# Binding a HEPN domain-containing protein around a helical glycine

A glycine sits in the middle of one target helix in this HEPN domain-containing protein. Having no side chain, it leaves an opening among its larger neighbors, and the binder, a 64-residue miniprotein with two helices, lies across it. All structures here are models, and the changes in binding are computed estimates that no experiment has checked.

Target sequence: MVDSSRYEDWLKMAQKDLRGAKILFEAAGTEELVAFHCQQAVEKYLKAFLIKETGMLHGGHYLMGLLKKCYKINPDFEKFTNHIAYLNSFYIETRYPSSEGLVVEEEDAKKCIEYASEVLAYIF

Starting binder: ENLREIIAVLEYFERRFEEMEEEEDDGDDDDDDEDEYTSFPRRLLIRLLERVRREADEEEGEGQ

In silico complex, binder last:
């Protein structure tokens, strides 16, 4: 049993990641961190849905896997496939760090915010 | 205003990274690659926080 099984706490954490990413976007040189926290926001949001629907925390950082679980419960989640795929494409950059190179452009970070915002706006 | 908000967010995320690393120190297979997962963004965050704190100090007119 997980003490953090309350899905509302996961939603609050998701909202904090997204709001923080939006604030960070205003400063130069934050693009990769913005993308990372957009990924985190969506991850926590999907986990919140799964906790609410299944009573269990579904672990991991694989967004498409989490989305697939959500889709099996509520097919309306299929509409986020492109959002999640886009966000997930930056997941690899955090596993293969390059020496101080920023591989996320400002336009990419902005789209990450837009997509994460669209996902988190869906009320379940 | 702007710099203070950014610093507050960076400090919040820094605390979250520390908590994530502490939680992942169980030595189990529950995505125990969390050090790898958070290492690079945490380093970026630390460097950004140092830079933004310096800029904020300059705007407040503190001595060098």
């Amino acid at each position: 049993m997980v003490d953090s099984s309350r899905y509302e706490d996961w939603l609050k954490m998701a909202q904090k990641d997204l709001r923080g990413a939006k604030i960070l976007f205003e400063a130069a040189g934050t693009e990769e961190l913005v993308a990372f926290h957009c990924q985190q926001a969506v991850e926590k949001y999907l986990k919140a849905f799964l906790i609410k629907e299944t009573g269990m925390l579904h672990g991991g950082h694989y967004l498409m896997g989490l989305l697939k679980k959500c889709y099996k419960i509520n097919p309306d989640f299929e509409k986020f496939t492109n959002h999640i795929a886009y966000l997930n494409s930056f997941y690899i950059e955090t596993r293969y760090p390059s020496s101080e190179g920023l591989v996320v452009e400002e336009e990419d970070a902005k789209k990450c915010i837009e997509y994460a915002s669209e996902v988190l706006a869906y009320i379940f | 205003e702007n710099l203070r908000e950014i610093i507050a967010v960076l400090e919040y995320f820094e605390r979250r990274f520390e908590e994530m690393e502490e939680e992942e120190d169980d030595g189990d297979d529950d995505d125990d690659d969390e050090d790898e997962y958070t290492s690079f963004p945490r380093r970026l965050l630390i460097r950004l926080l140092e830079r933004v704190r310096r800029e904020a100090d300059e705007e407040e007119g503190e001595g060098q």

Each step edits the parent sequence, meaning the best binder so far. Edited positions always belong to the binder.

## Helix 1 and the surface around target G20

Step 1 is F13→W. The phenylalanine covers that glycine, target G20, and touches target D17, L24 and H37. The edit is predicted to destabilize the complex severely. The binder no longer docks convincingly, perhaps because the indole is too large for the space.

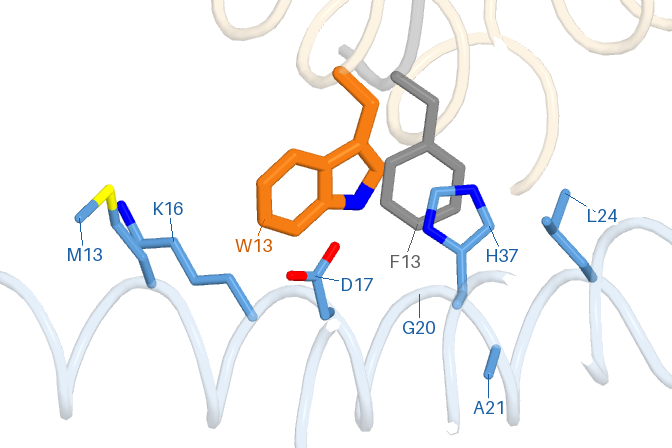
F13→W near target D17, G20, L24 and H37, with the old side chain gray, the new one orange and target residues blue. The close-ups each come from a single predicted structure, whose polar contacts are dashed; a bond that most other predictions lack is treated as absent in the text.

Step 2 tries F13→K at the same spot. Predicted affinity is far lower, again without a reliable placement. Lysine could in principle pair with target D17, but a flexible, charged chain is probably a poor substitute for a flat, nonpolar ring.

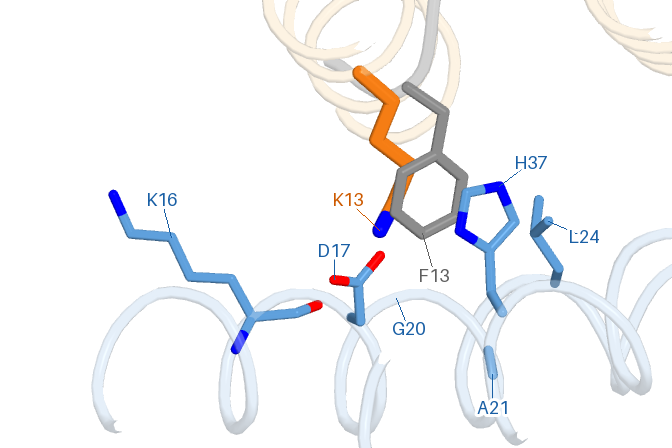
F13→K, with the variant laid onto the earlier pose, near target D17, G20 and H37.

Step 3 combines I6→L, R16→I and E36→Q. I6 rests against target A27, while R16 and E36 only graze target M13 and R95, respectively. The calculation strongly disfavors the set. L6 adds target L24, I16 brushes target D17 and K44, and Q36 stays marginal, none of which explains so large a drop.

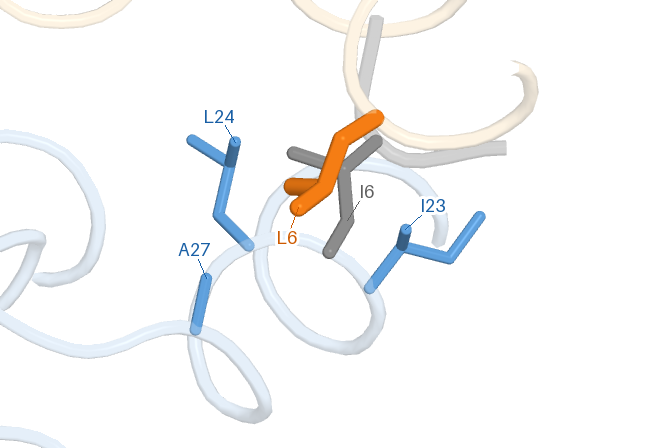
I6→L beside target I23, L24 and A27.

Step 4 is E1→S, at a terminus with no lasting hold on the target. It is predicted to be helpful, and S1 joins the parent sequence. The serine makes no steady contact either, so the interface offers no explanation.

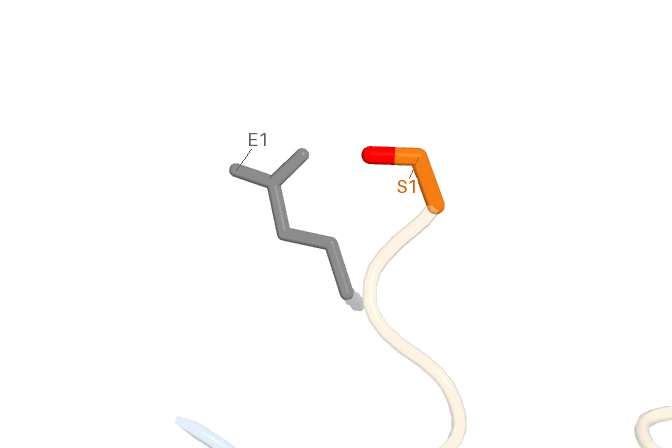
E1→S, with the old binder laid onto the new pose and no target residue close enough to draw.

## Where both helices meet the target

Step 5 brings I6→K, E34→R and L48→D. I6 touches target A27, E34 hydrogen-bonds to target H61, and L48 leans on target T30. Together they are predicted to be very harmful, and the model cannot settle on a binding mode. Putting a carboxylate in place of a packed leucine may be costly, though no edit is isolated.

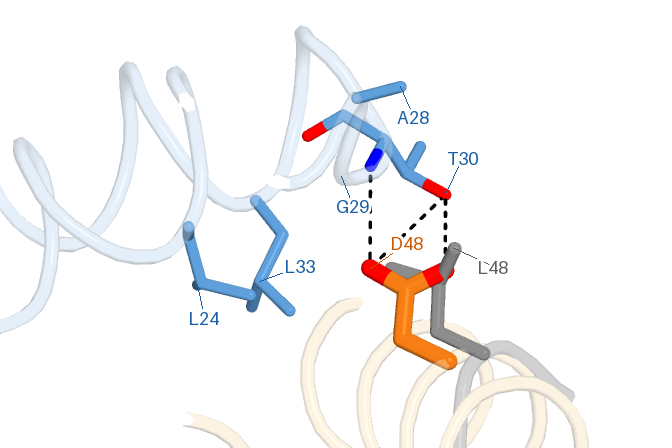
L48→D near target A28, T30 and L33.

Step 6 makes F13→Q, L45→W and L48→S, replacing the ring over target G20 and the leucines against target L33 and T30. Predicted affinity falls sharply, and no trustworthy complex emerges. Losing F13 could suffice, judging from the single edits there.

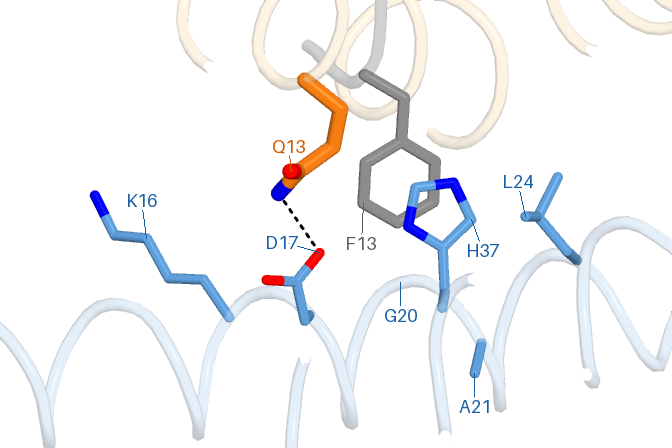
F13→Q near target D17, G20, L24 and H37.

Step 7 introduces I6→K, F17→Y and F40→R, whose old side chains touch target A27, F36 and T94, respectively. This is predicted to stabilize the complex, and all three edits enter the parent sequence. K6 keeps A27 and forms a salt bridge with target E26. Y17 keeps F36 and hydrogen-bonds to target H37. R40 pairs with target E32 and hydrogen-bonds to the backbone of target T94. Each seems to supply a polar partner the old residue could not, but the credit cannot be divided. Evidently K6 is acceptable in different company from step 5.

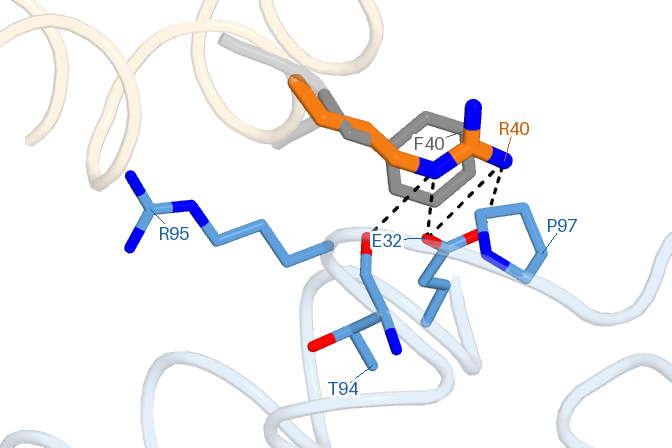
F40→R among target E32, T94, R95 and P97.

## Helix 2 along target H61 and F36

Step 8 tests E34→R alone, replacing the glutamate bonded to target H61. It is predicted to be harmless but no improvement, so the parent sequence stands. R34 finds no steady partner, which suggests that the hydrogen bond contributes little.

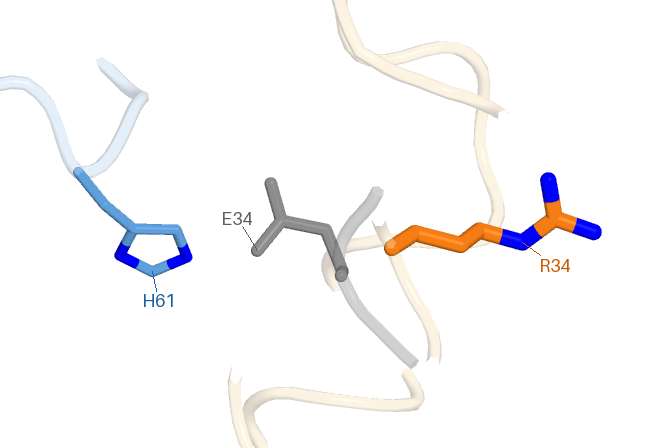
E34→R beside target H61.

Step 9 repeats E34→R with P41→M and L45→A. Besides the H61 bond, this alters the proline against target F36 and a leucine now just skimming target L33. Predicted affinity is lower. R34 forms a salt bridge with target E43, M41 spreads over target E32, L33 and F36, and A45 meets L33. However, binder Y37 loses its hydrogen bond to target Q40 and its contact with H61, while binder R40 stops lying against E32. Those losses may outweigh the gains.

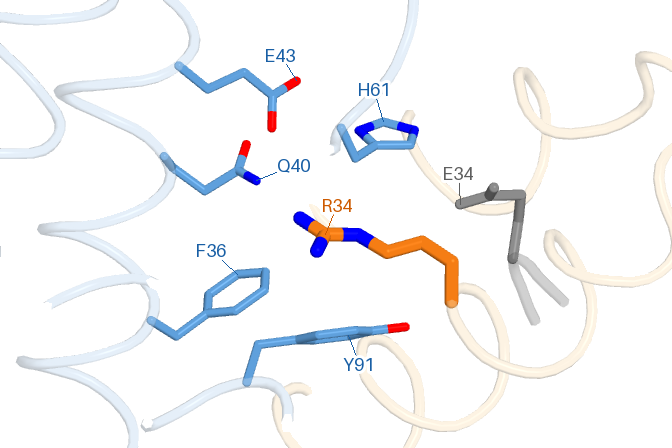
E34→R near target E43, H61 and Y91, with the old binder laid onto the new pose.

## The aromatic contacts and their polar surroundings

Step 10 is E5→R, F13→M and R40→Y. E5 lies against target I23, F13 covers target G20, and R40 links target E32 and T94. The calculation heavily disfavors the combination and yields no dependable pose. Methionine may lack the shape needed at 13 despite being nonpolar, but removing the R40 salt bridge could also matter.

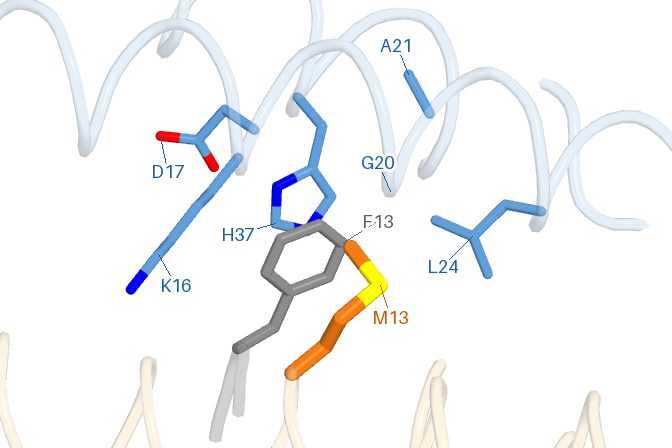
F13→M near target D17, G20, L24 and H37.

Step 11 combines L10→M, Y37→R and R40→Q. L10 touches target L24 and R40 pairs with target E32. Y37 nestles among target F36, H61, Y91 and R95 and hydrogen-bonds to target Q40. The set is predicted to destabilize the complex. M10 keeps L24, and R37 bonds to Q40 and H61, but it gives up F36 and Y91 and approaches the positive R95. Q40 of the binder turns to target R95 through P97. Lost aromatic packing and the missing salt bridge are both plausible costs.

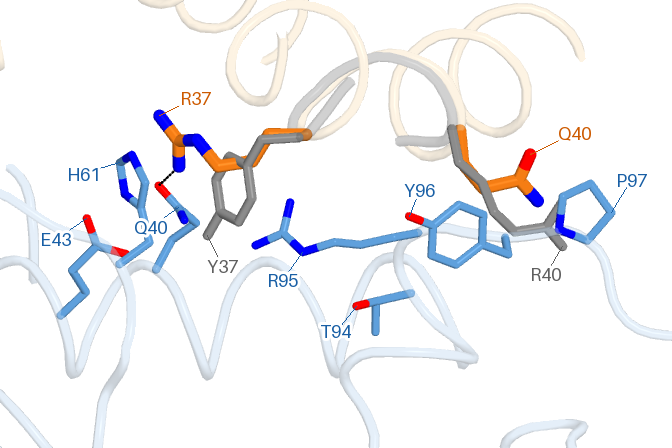
Y37→R and R40→Q near target Q40, H61, R95 and P97.

Step 12 makes E34→R, E36→R and Y37→R. E34 bonds to target H61, E36 has a backbone hydrogen bond with target R95, and Y37 fills the aromatic patch. The result is predicted to be harmful. R34 and R36 hold nothing steadily, while R37 gains a salt bridge to target E43 and hydrogen bonds to target H61 and Y91. Both R37 variants lose target F36, hinting that polar bonds do not replace the ring.

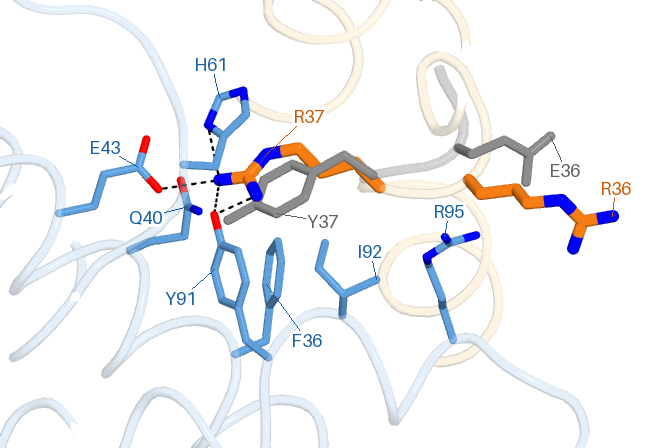
Y37→R and E36→R near target F36, E43, H61, Y91 and R95.

## The acidic loop and the face of helix 2

Step 13 is D32→E, in the loop, where the aspartate has no regular target partner. Predicted affinity is essentially unchanged, and the edit is not kept. E32 of the binder is equally unengaged, as one might expect from a small change away from the interface.

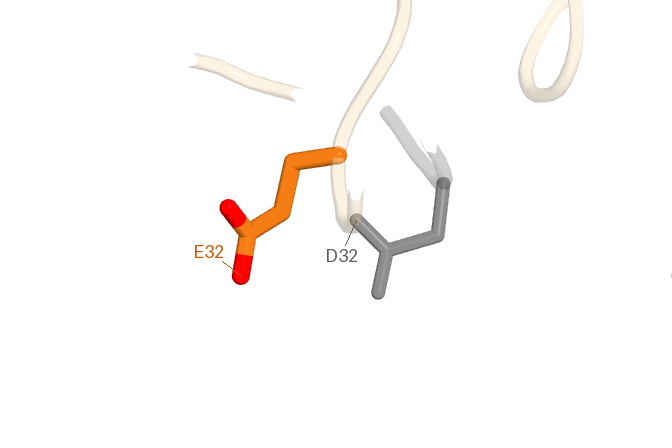
D32→E, with the old binder laid onto the new pose and no target residue near enough to show.

Step 14 isolates P41→M, replacing the proline against target F36. It is predicted to destabilize the complex greatly. M41 keeps F36 and adds target L33, but the losses of step 9 return: binder Y37 releases target Q40 and H61, and binder R40 packs less against target E32. The compact proline probably lets its neighbors seat properly. Why the penalty exceeds that of step 9 is unclear.

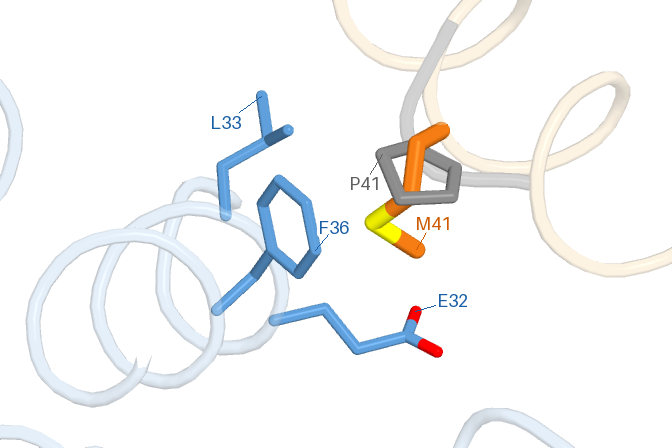
P41→M beside target E32, L33 and F36.

Step 15 tries D33→F, at a loop residue that only brushes target R95. The calculation is indifferent, and the parent sequence stays. The ring finds no stable contact, and although binder E36 gains a salt bridge to R95, it brings no evident benefit.

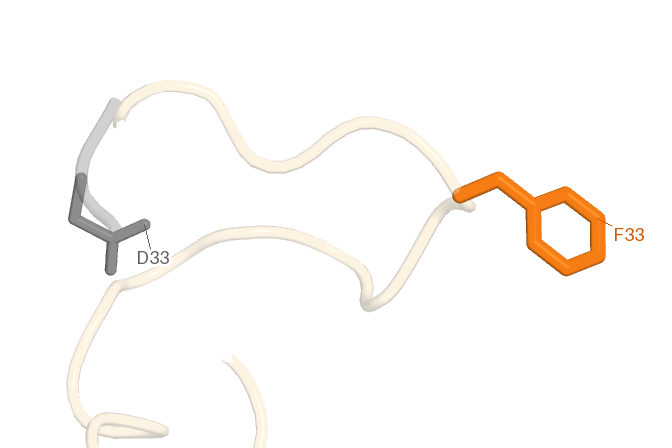
D33→F, with the old binder laid onto the new pose and no target residue within drawing range.

Step 16 brings R40→K, P41→R and L48→F, at residues touching target E32 and T94, F36, and T30, respectively. Predicted affinity is much lower. K40 hardly reaches E32, R41 adds target L33, and F48 adds target A27. The binder shifts, pulling its E5 off target I23 and its K6 off target E26 and A27. Extra bulk at 41 and 48 may be displacing it.

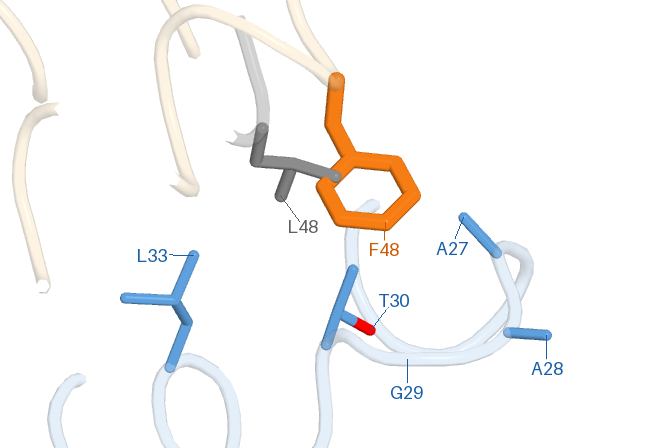
L48→F near target A27, T30 and L33.

## The helix 1 rings and the edges of the site

Step 17 is Y17→W. The tyrosine lies against target F36 and H37 and hydrogen-bonds to the latter. The edit is strongly disfavored by the calculation, leaving no credible docking. Both phenylalanine and tyrosine fit here, so the larger indole is probably too much.

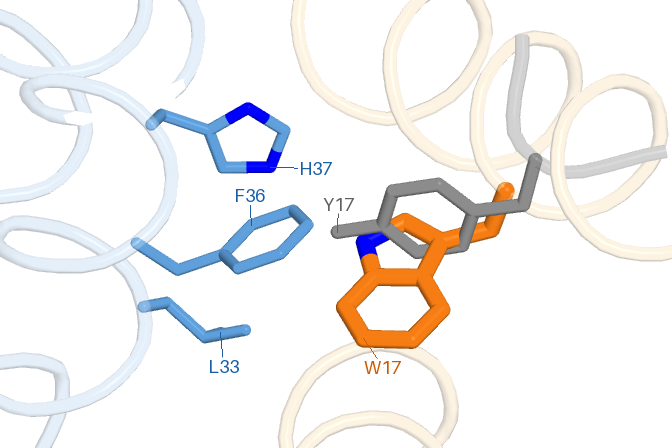
Y17→W near target L33, F36 and H37.

Step 18 makes Y12→H, changing the ring alongside target K16. It is predicted to be neutral and is not carried forward. Histidine keeps the contact, suggesting that either ring can cover the lysine chain.

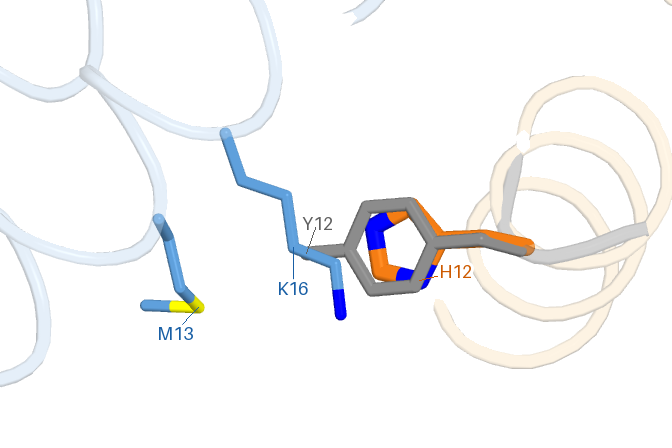
Y12→H beside target M13 and K16.

Step 19 combines E5→V, E36→D and L48→Y, at residues meeting target I23, R95 and T30, respectively. These edits are predicted to destabilize the complex. V5 keeps I23, D36 slips to a glancing contact, and Y48 hydrogen-bonds to the backbone of target G29 while touching T30 and target L33. Binder E24 replaces E34 as the partner of target H61. These changes point to no single cause.

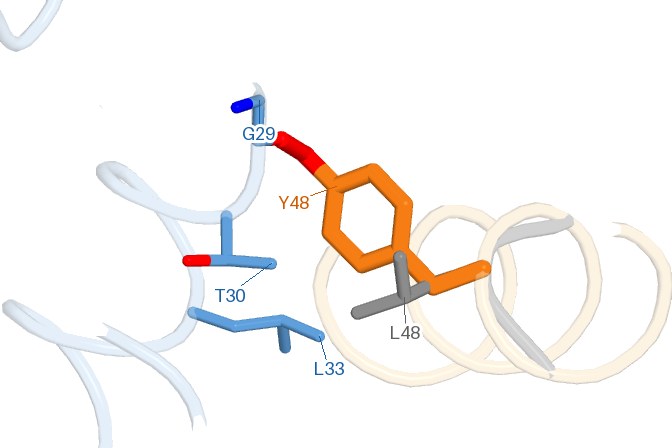
L48→Y near target G29, T30 and L33.

## What the target asks of a binder

The best design is the one from step 7, carrying E1→S, I6→K, F17→Y and F40→R. Its modeled interface is confident, and its predicted affinity is far higher than the starting binder's.

Final binder: SNLREKIAVLEYFERRYEEMEEEEDDGDDDDDDEDEYTSRPRRLLIRLLERVRREADEEEGEGQ

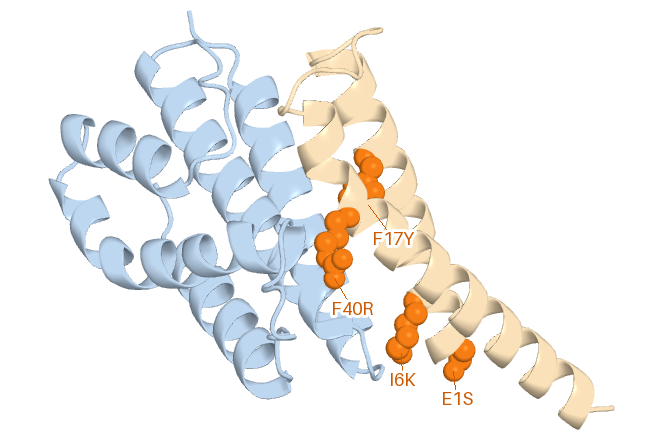
The final complex, with the target pale blue, the binder pale orange and side chains that differ from the start as orange spheres.

The predictions favor a close-fitting center with polar partners around it. On binder helix 1, that means phenylalanine at 13 over target G20, with V9 and L10 against target L24, and tyrosine at 17 reaching target H37. On helix 2, they favor compact proline at 41 against target F36 and, on evidence from combined edits only, tyrosine at 37 and leucine at 48. Binder K6 and R40 complement target E26 and E32, although their benefit appears only together with Y17.

Binder positions 12, 32, 33 and 34 tolerate the replacements tried. The calculations argue against tryptophan at 13 or 17, flexible or polar residues at 13, long side chains at 41, and new contacts that come at the expense of those made by binder Y37 and R40.